# Editing a minibinder against an archaeal Toprim domain protein

An alanine, small enough to let a partner helix approach the backbone, marked this site on a Toprim domain-containing protein from Candidatus Woesearchaeota. Around it lay a largely helical surface of nonpolar and charged residues, which a 69-residue minibinder met with its second and third helices and the loop between them.

Target sequence: MVAVEDKVFVEDALMRLRDSGMLVIVEGPKDEVALRALGIERVVHLRGNLVLFSEQVAAVADEVALLTDLDAEGKKLYGQLSQHLSRNGVRVDNKFRNVLFRHSTLRQIEGMVGYLGRNATD

Starting binder: SPEEEFIKVLEEFFKVYAEKLKSASPEEIKRLLRLYGIFSRLKELFGEYPEDRKIILKFMREIVEAMAQ

Backbone model:
């Protein structure tokens, strides 16, 4: 399904995210491990309630990349968490997320290791 | 045990890596280097995050499987 050119766009966007040093927020510990395996150093997963979590994020970052899963439930969580982060003065960068929607069929962030490991022509 | 599974997946990775490298085209070499990088990072994480060893091993096996194709 995914062409070689599409994986190049995802890999380029991942490199830009990695080089930015931006704090990345994911849903769970499996997602966090996946991103660390891909070279993302500043990554945390959601813990506790969204209000407190967003306050804790605001204490250490003024801009984040928010990567909830790309399915219906993940989209809802994205909206909720974006609202709480914005209320706390944290900007949400969505460039990598948009590349995933445009150029991949990935639904679960934890699946990114396998996705990038497979040949594009499979 | 996790340590036994870790040693096993390391052995599998390097066996497949060596075999694939023997006849790799320039494009295949780029893929193998990328997979080696991801696998090497997972190896480091296995030592750093004992609470996540099960998922780390799962990802390591996925890299071996992807490379073997």
């Amino acid at each position: 399904m995914v062409a070689v050119e599409d994986k190049v766009f995802v890999e380029d966007a991942l490199m830009r995210l990695r080089d930015s040093g931006m704090l990345v927020i994911v849903e769970g510990p499996k997602d966090e491990v996946a991103l660390r395996a891909l070279g993302i150093e500043r990554v945390v997963h959601l813990r506790g309630n969204l209000v407190l979590f967003s306050e804790q994020v605001a204490a250490v970052a003024d801009e984040v990349a928010l990567l909830t899963d790309l399915d219906a439930e993940g989209k809802k969580l994205y909206g909720q968490l974006s609202q709480h982060l914005s209320r706390n003065g944290v900007r949400v960068d969505n460039k990598f997320r948009n590349v995933l929607f445009r150029h991949s069929t990935l639904r679960q962030i934890e699946g990114m290791v396998g996705y990038l490991g497979r040949n594009a022509t499979d | 045990s996790p340590e036994e599974e870790f040693i096993k997946v390391l052995e599998e990775f390097f066996k497949v890596y060596a075999e694939k490298l023997k006849s790799a085209s320039p494009e295949e070499i780029k893929r193998l280097l990328r997979l080696y990088g991801i696998f090497s990072r997972l190896k480091e994480l296995f030592g750093e995050y004992p609470e996540d060893r099960k998922i780390i091993l799962k990802f390591m096996r996925e890299i071996v499987e992807a490379m073997a194709q």

All structures and outcomes here were computed, so statements about binding describe the predicted quality of an interface and were not tested by experiment. Each mutant was built on the best design so far, called the template. Edited residues always belong to the binder.

## Mutant 1

Ile38 to Tyr was combined with Phe59 to Glu. Ile38, in helix 2, had rested on target Leu38, while Phe59, in helix 3, had covered target Val33, Ala34, Glu110 and Val113. Predicted affinity fell sharply, and the starting design remained the template.

Tyr38 reached target Leu38 and Val113, but Glu59 hardly engaged the old patch. A carboxylate probably suited neither the nonpolar surface nor its glutamate, although the bulky tyrosine may have contributed.

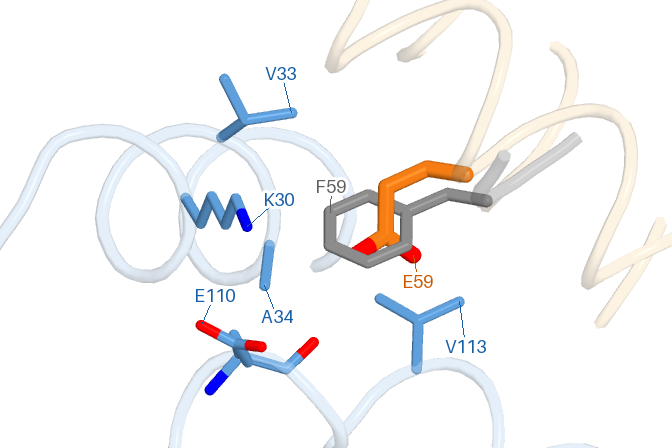
Phe59 to Glu beside target Val33, Ala34, Glu110 and Val113, with the old side chain gray, the new one orange and target residues blue. Throughout, dashed lines are the polar contacts of just the one model drawn; only those that persist from model to model count as bonds in the text.

## Mutant 2

Leu45 to Val shortened a helix 2 side chain that lay against target Arg36 and Ala37. A large fall in predicted affinity followed, so leucine stayed. Valine only grazed Arg36, suggesting that it lacked the reach to span the gap.

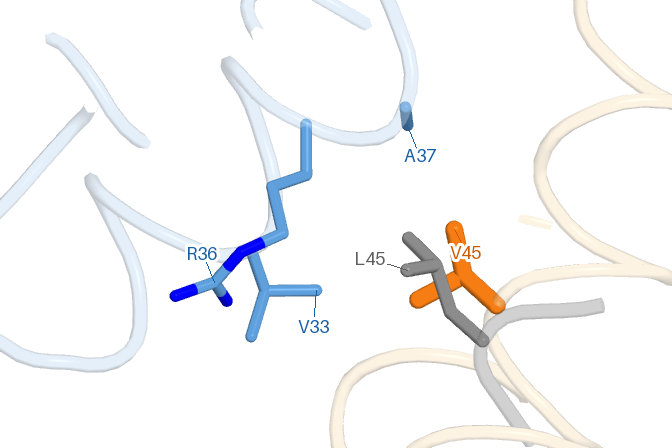
Leu45 to Val near target Val33, Arg36 and Ala37.

## Mutant 3

Helix 2 received Leu35 to Phe and Arg41 to Glu. Leu35 had touched target Gly117, and Arg41 had lain on target Ala37 while hydrogen bonding to the backbone of target Arg36. Predicted affinity fell steeply, and neither edit was kept.

The binder could not be placed reliably. Crowding by the ring or the charge reversal could have been responsible.

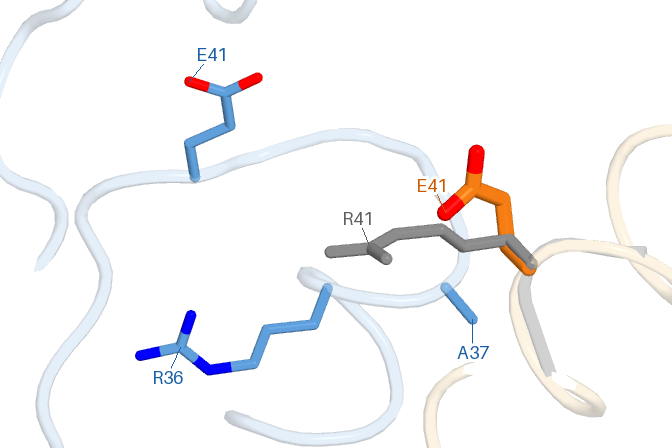
Arg41 to Glu near the target's Arg36, Ala37 and Glu41.

## Mutant 4

Ile56 to Val trimmed a helix 3 residue that only brushed target Val33. Predicted affinity held about level, and the template was retained. Valine was similarly peripheral, which probably explained the tolerance, and binder Ile55 gained contact with target Pro29 without evident benefit.

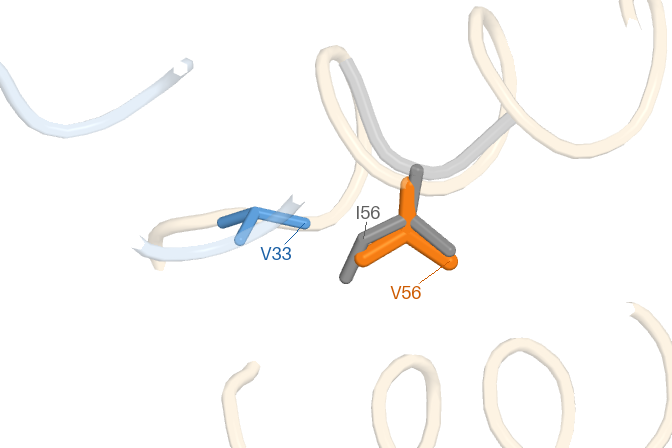
Ile56 to Val beside target Val33.

## Mutant 5

Phe59 to Ile removed the ring covering target Val33, Ala34, Glu110 and Val113. Predicted affinity fell, and the edit was dropped.

Isoleucine kept the nonpolar partners but lost Glu110, and added contacts from binder Ile38 and Ile55 did not compensate. The broad ring appeared to cover this patch better than a branched chain.

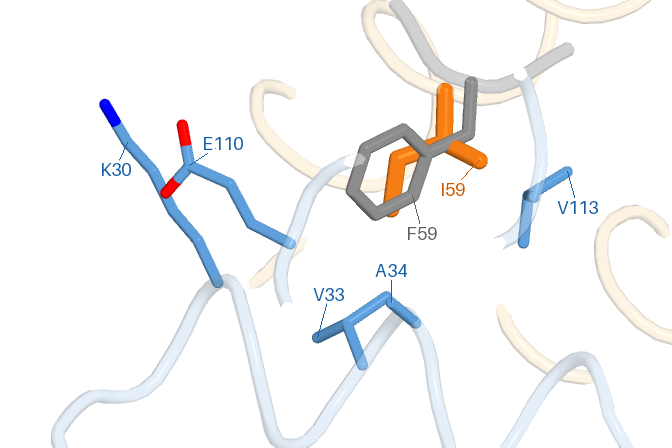
Phe59 to Ile with target Val33, Ala34, Glu110 and Val113.

## Mutant 6

Arg31 to Asn accompanied Phe59 to Ala. Arg31, in helix 2, had touched and hydrogen bonded to target Asn119, while Phe59 had bridged target Val33 and Val113. The pair was discarded after predicted affinity fell heavily.

No dependable binding arrangement emerged. Losing the ring was a plausible cause, given mutant 5, but the shortening at position 31 was not tested separately.

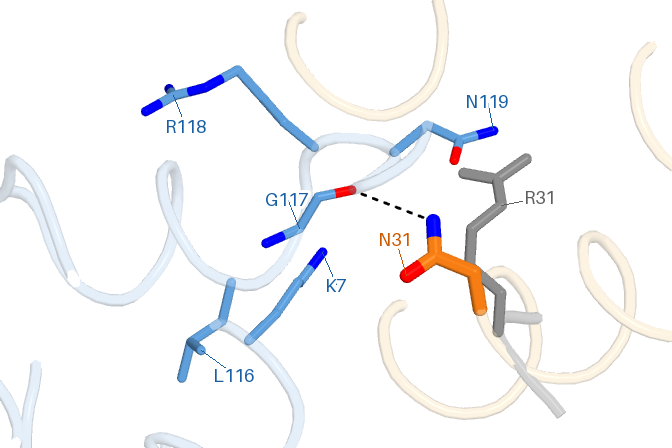
Arg31 to Asn near target Gly117, Arg118 and Asn119.

## Mutant 7

Tyr49 to Phe altered a loop residue lying against target Arg36, and Glu62 to Asn altered a helix 3 residue that skimmed target Gly114. Together they produced a fall in predicted affinity and were not kept.

Phe49 still met Arg36, Asn62 had no lasting partner, and binder Leu45 lost target Ala37 as other contacts formed. These shifts did not single out a cause.

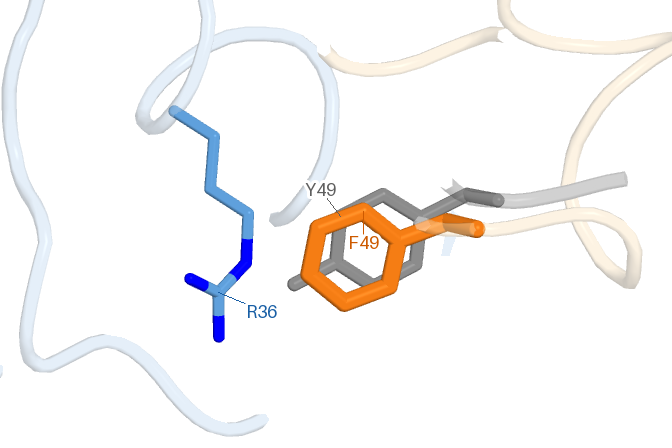
Tyr49 to Phe beside target Arg36.

## Mutant 8

Arg41 to Asp reversed the charge of the residue touching target Ala37 and bonded to the target's Arg36 backbone. Predicted affinity fell far below that of the template, which stood.

The modelled placement was too uncertain to give contacts. Aspartate cannot donate a side-chain hydrogen bond to a backbone carbonyl, and the target's nearby Glu41 may have repelled it.

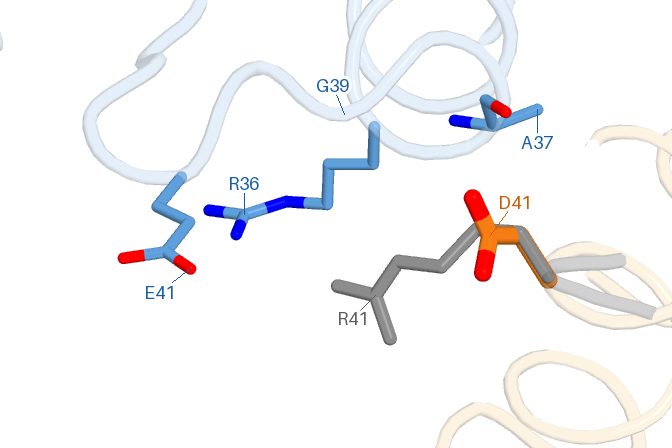
Arg41 to Asp near the target's Arg36, Ala37, Gly39 and Glu41.

## Mutant 9

Arg41 to Asn substituted a neutral amide for the same partner of target Arg36 and Ala37. Predicted affinity rose, and this mutant became the template.

Asn41 stayed against Ala37 and hydrogen bonded to its backbone instead of that of Arg36. Because asparagine and aspartate are nearly equal in size, their contrast suggested that this spot favored a hydrogen bond donor without negative charge.

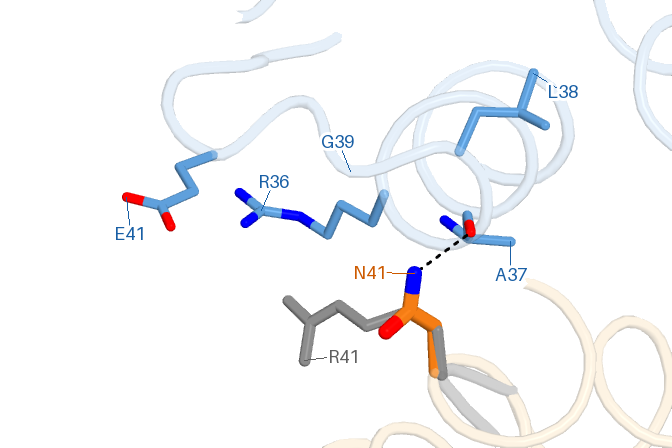
Arg41 to Asn near target Arg36, Ala37 and Leu38.

## Mutant 10

Ile55 to Tyr enlarged a helix 3 residue seated on target Lys30 and Val33. There was little change in predicted affinity, and isoleucine was retained. Tyrosine kept Lys30 but gave up Val33, so this edge of the interface seemed to tolerate different packing.

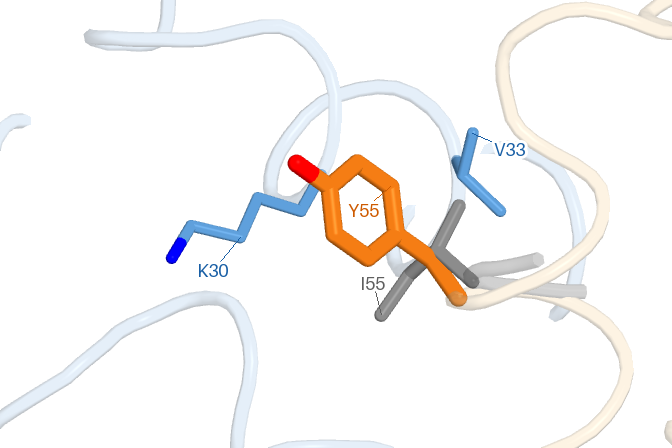
Ile55 to Tyr beside target Lys30 and Val33.

## Mutant 11

Ile38 to Val and Leu42 to Ile reshaped successive turns of helix 2, which had contacted target Leu38 and Ala37, respectively. Predicted affinity fell markedly, leaving the template unchanged.

Ile42 still met Ala37, whereas Val38 made only glancing contact with Ala37 and Leu38. Lost reach at binder position 38 was a likely factor, though altered branching at 42 could also have mattered.

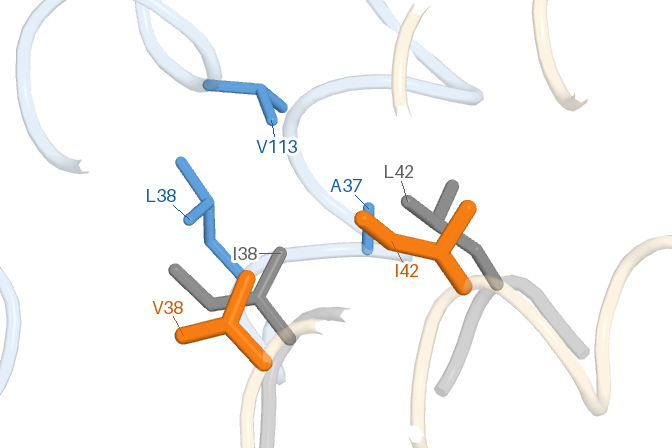
Ile38 to Val and Leu42 to Ile with target Ala37, Leu38 and Val113.

## Mutant 12

Ile63 to Trp put a large ring system where helix 3 had rested on target Val113. The fall in predicted affinity was large, and the edit was rejected. No well-defined complex resulted, perhaps because tryptophan could not fit between the closely apposed helices.

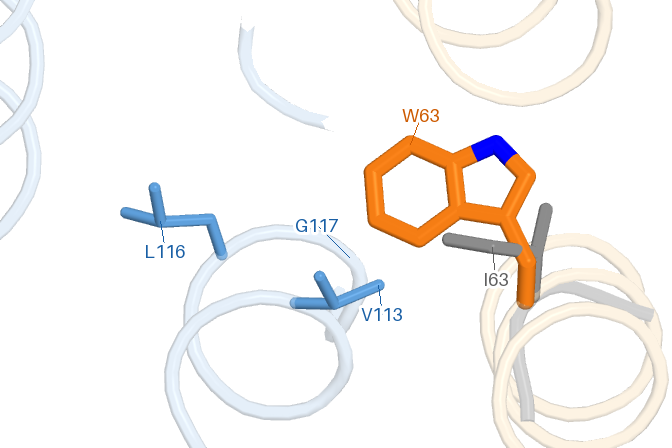
Ile63 to Trp near target Val113, Leu116 and Gly117.

## Mutant 13

Leu42 to Pro replaced a helix 2 contact with target Ala37. Predicted affinity fell sharply, so leucine remained. The binder's position was unresolved. Proline lacks the backbone amide hydrogen used in helical bonding and probably distorted this helix.

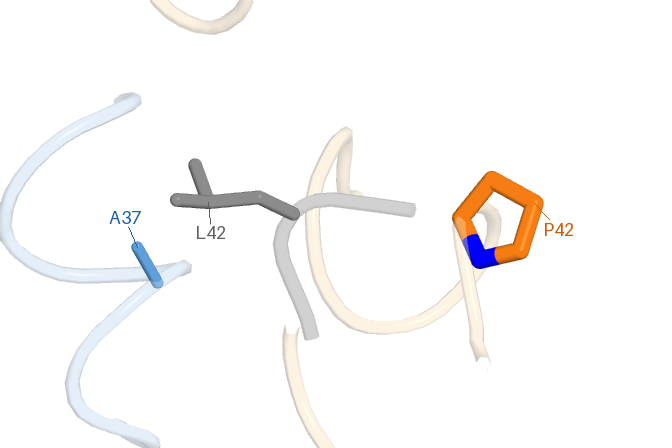
Leu42 to Pro beside target Ala37, with the mutant overlaid on the template's pose.

## Mutant 14

Arg31 to Gln and Leu35 to Ser changed the partners of target Asn119 and Gly117, respectively. Neither was carried forward, as predicted affinity fell by a wide margin.

The prediction settled on no trustworthy arrangement. Small, polar serine may have left the glycine uncovered, or glutamine may have missed arginine's hydrogen bond.

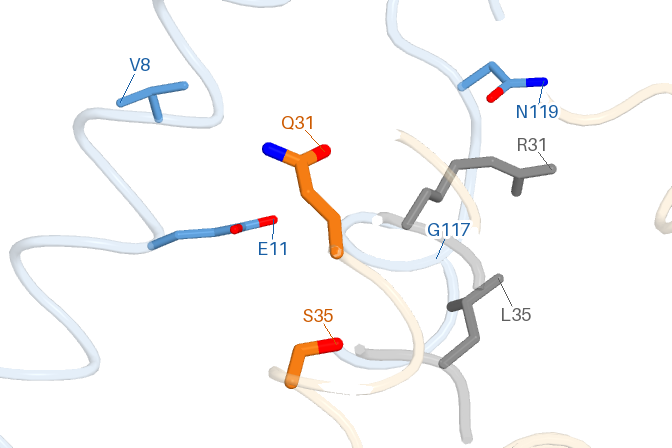
Leu35 to Ser and Arg31 to Gln near target Gly117 and Asn119, overlaid on the template's pose.

## Mutant 15

Arg34 to His replaced a helix 2 residue that formed a salt bridge with target Glu11 and a hydrogen bond to the backbone of target Leu116. Predicted affinity was essentially unchanged, and the template kept arginine.

Histidine scarcely reached either partner. The lost polar bonds may have offered little net benefit, since water competes for such groups.

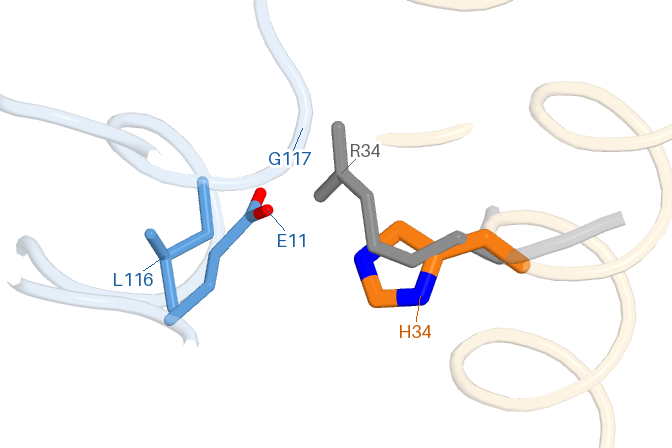
Arg34 to His near target Glu11, Leu116 and Gly117.

## Mutant 16

Helix 3 received Phe59 to Leu, over the target's Val33 and Val113 patch, and Ala66 to Gly, against target Gly117. Predicted affinity fell, and both edits were set aside.

Leu59, like isoleucine earlier, kept the nonpolar contacts but lost target Glu110, while Gly66 hardly met the target. Reduced coverage at either position, or glycine's flexibility, could have explained the loss.

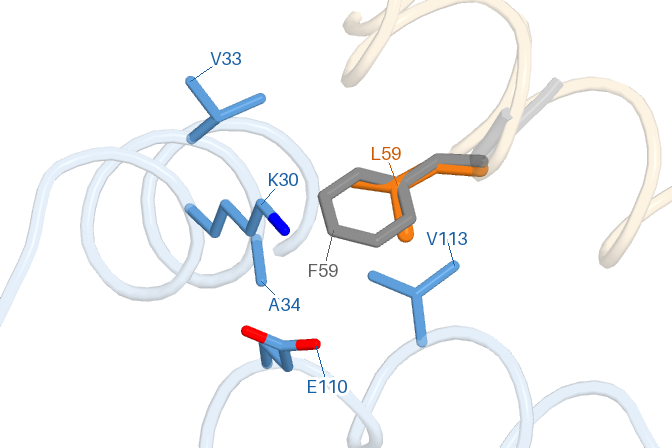
Phe59 to Leu with target Val33, Ala34, Glu110 and Val113.

## Mutant 17

Glu27 to Ser was paired with Arg34 to Leu in helix 2. Glu27 had no persistent target contact, whereas Arg34 engaged target Glu11 and Leu116. A rise in predicted affinity brought both edits into the template.

Ser27 remained unengaged and Leu34 touched Glu11 and Leu116 only lightly, but binder Arg31 gained a hydrogen bond to the backbone of target Gly117. Either edit might have freed Arg31 to reposition.

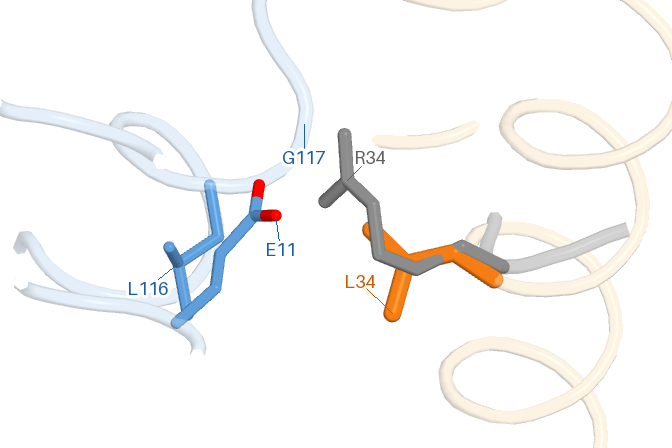
Arg34 to Leu near target Glu11, Leu116 and Gly117.

## Mutant 18

Ala66 to Ser added a hydroxyl to the residue touching target Gly117. Predicted affinity stayed roughly steady, and alanine was kept. Serine preserved the contact and hydrogen bonded to the glycine's backbone, a gain possibly offset by the cost of shedding water.

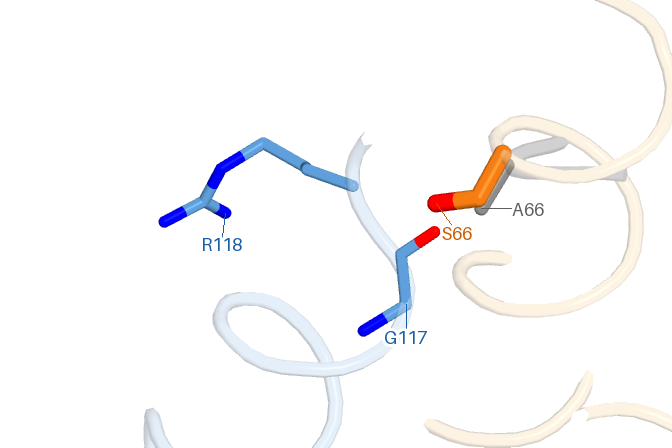
Ala66 to Ser beside target Gly117 and Arg118.

## Mutant 19

Ala66 to Leu lengthened the same neighbor of target Gly117. Predicted affinity rose, making this mutant the template.

Leu66 covered target Gly117 and Arg118. Elsewhere, binder Tyr49 gained a hydrogen bond to target Arg36 and Ile55 reached target Pro29, while Leu45 lost target Ala37. Broader packing at position 66 was the likely benefit, perhaps aided by these distant adjustments.

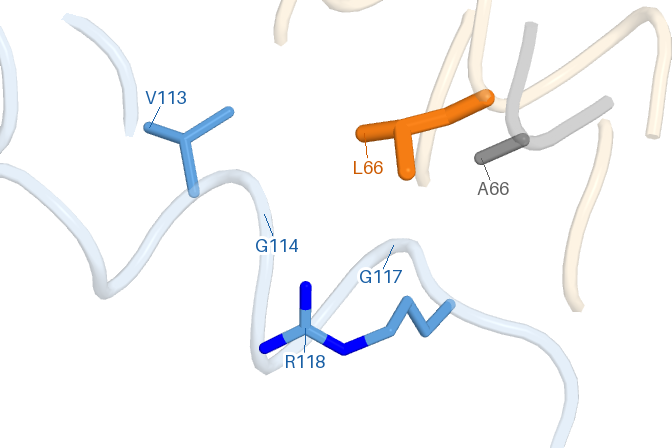
Ala66 to Leu near target Val113, Gly114, Gly117 and Arg118.

## The resulting design

Mutant 19 was the best design overall, carrying Glu27 to Ser, Arg34 to Leu, Arg41 to Asn and Ala66 to Leu. Its predicted affinity was far above that of the start, and its interface was modelled with confidence, with Leu34 resting on target Leu116 in the final complex.

Final binder: SPEEEFIKVLEEFFKVYAEKLKSASPSEIKRLLLLYGIFSNLKELFGEYPEDRKIILKFMREIVELMAQ

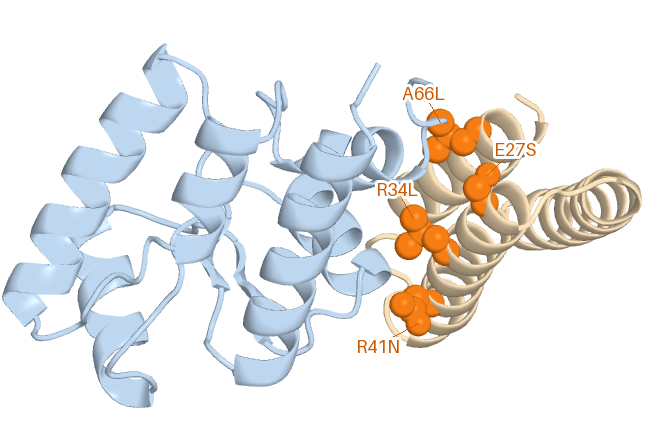
The final complex, with the target pale blue, the binder pale orange and side chains that differ from the start as orange spheres.

## What the target favored

The predictions favored a closely fitted nonpolar core: aromatic Phe59 over target Val33, Ala34 and Val113, aliphatic Ile63 beside it, and Ile38, Leu42 and Leu45 along target Arg36 to Leu38. Around this core they preferred a neutral amide at binder position 41, bonded to the target's Ala37 backbone, and leucine at 66 over target Gly117 and Arg118. Binder Arg31, Leu35 and Tyr49 appeared worth keeping, although each was changed only in paired edits. The salt bridge to target Glu11 was dispensable, and binder positions 55 and 56 tolerated the substitutions tried.

The predictions argued against an acidic residue at binder position 41, smaller or charged replacements for Phe59, valine at 45, tryptophan at 63 and proline at 42. Less certainly, they also disfavored resizing Ile38.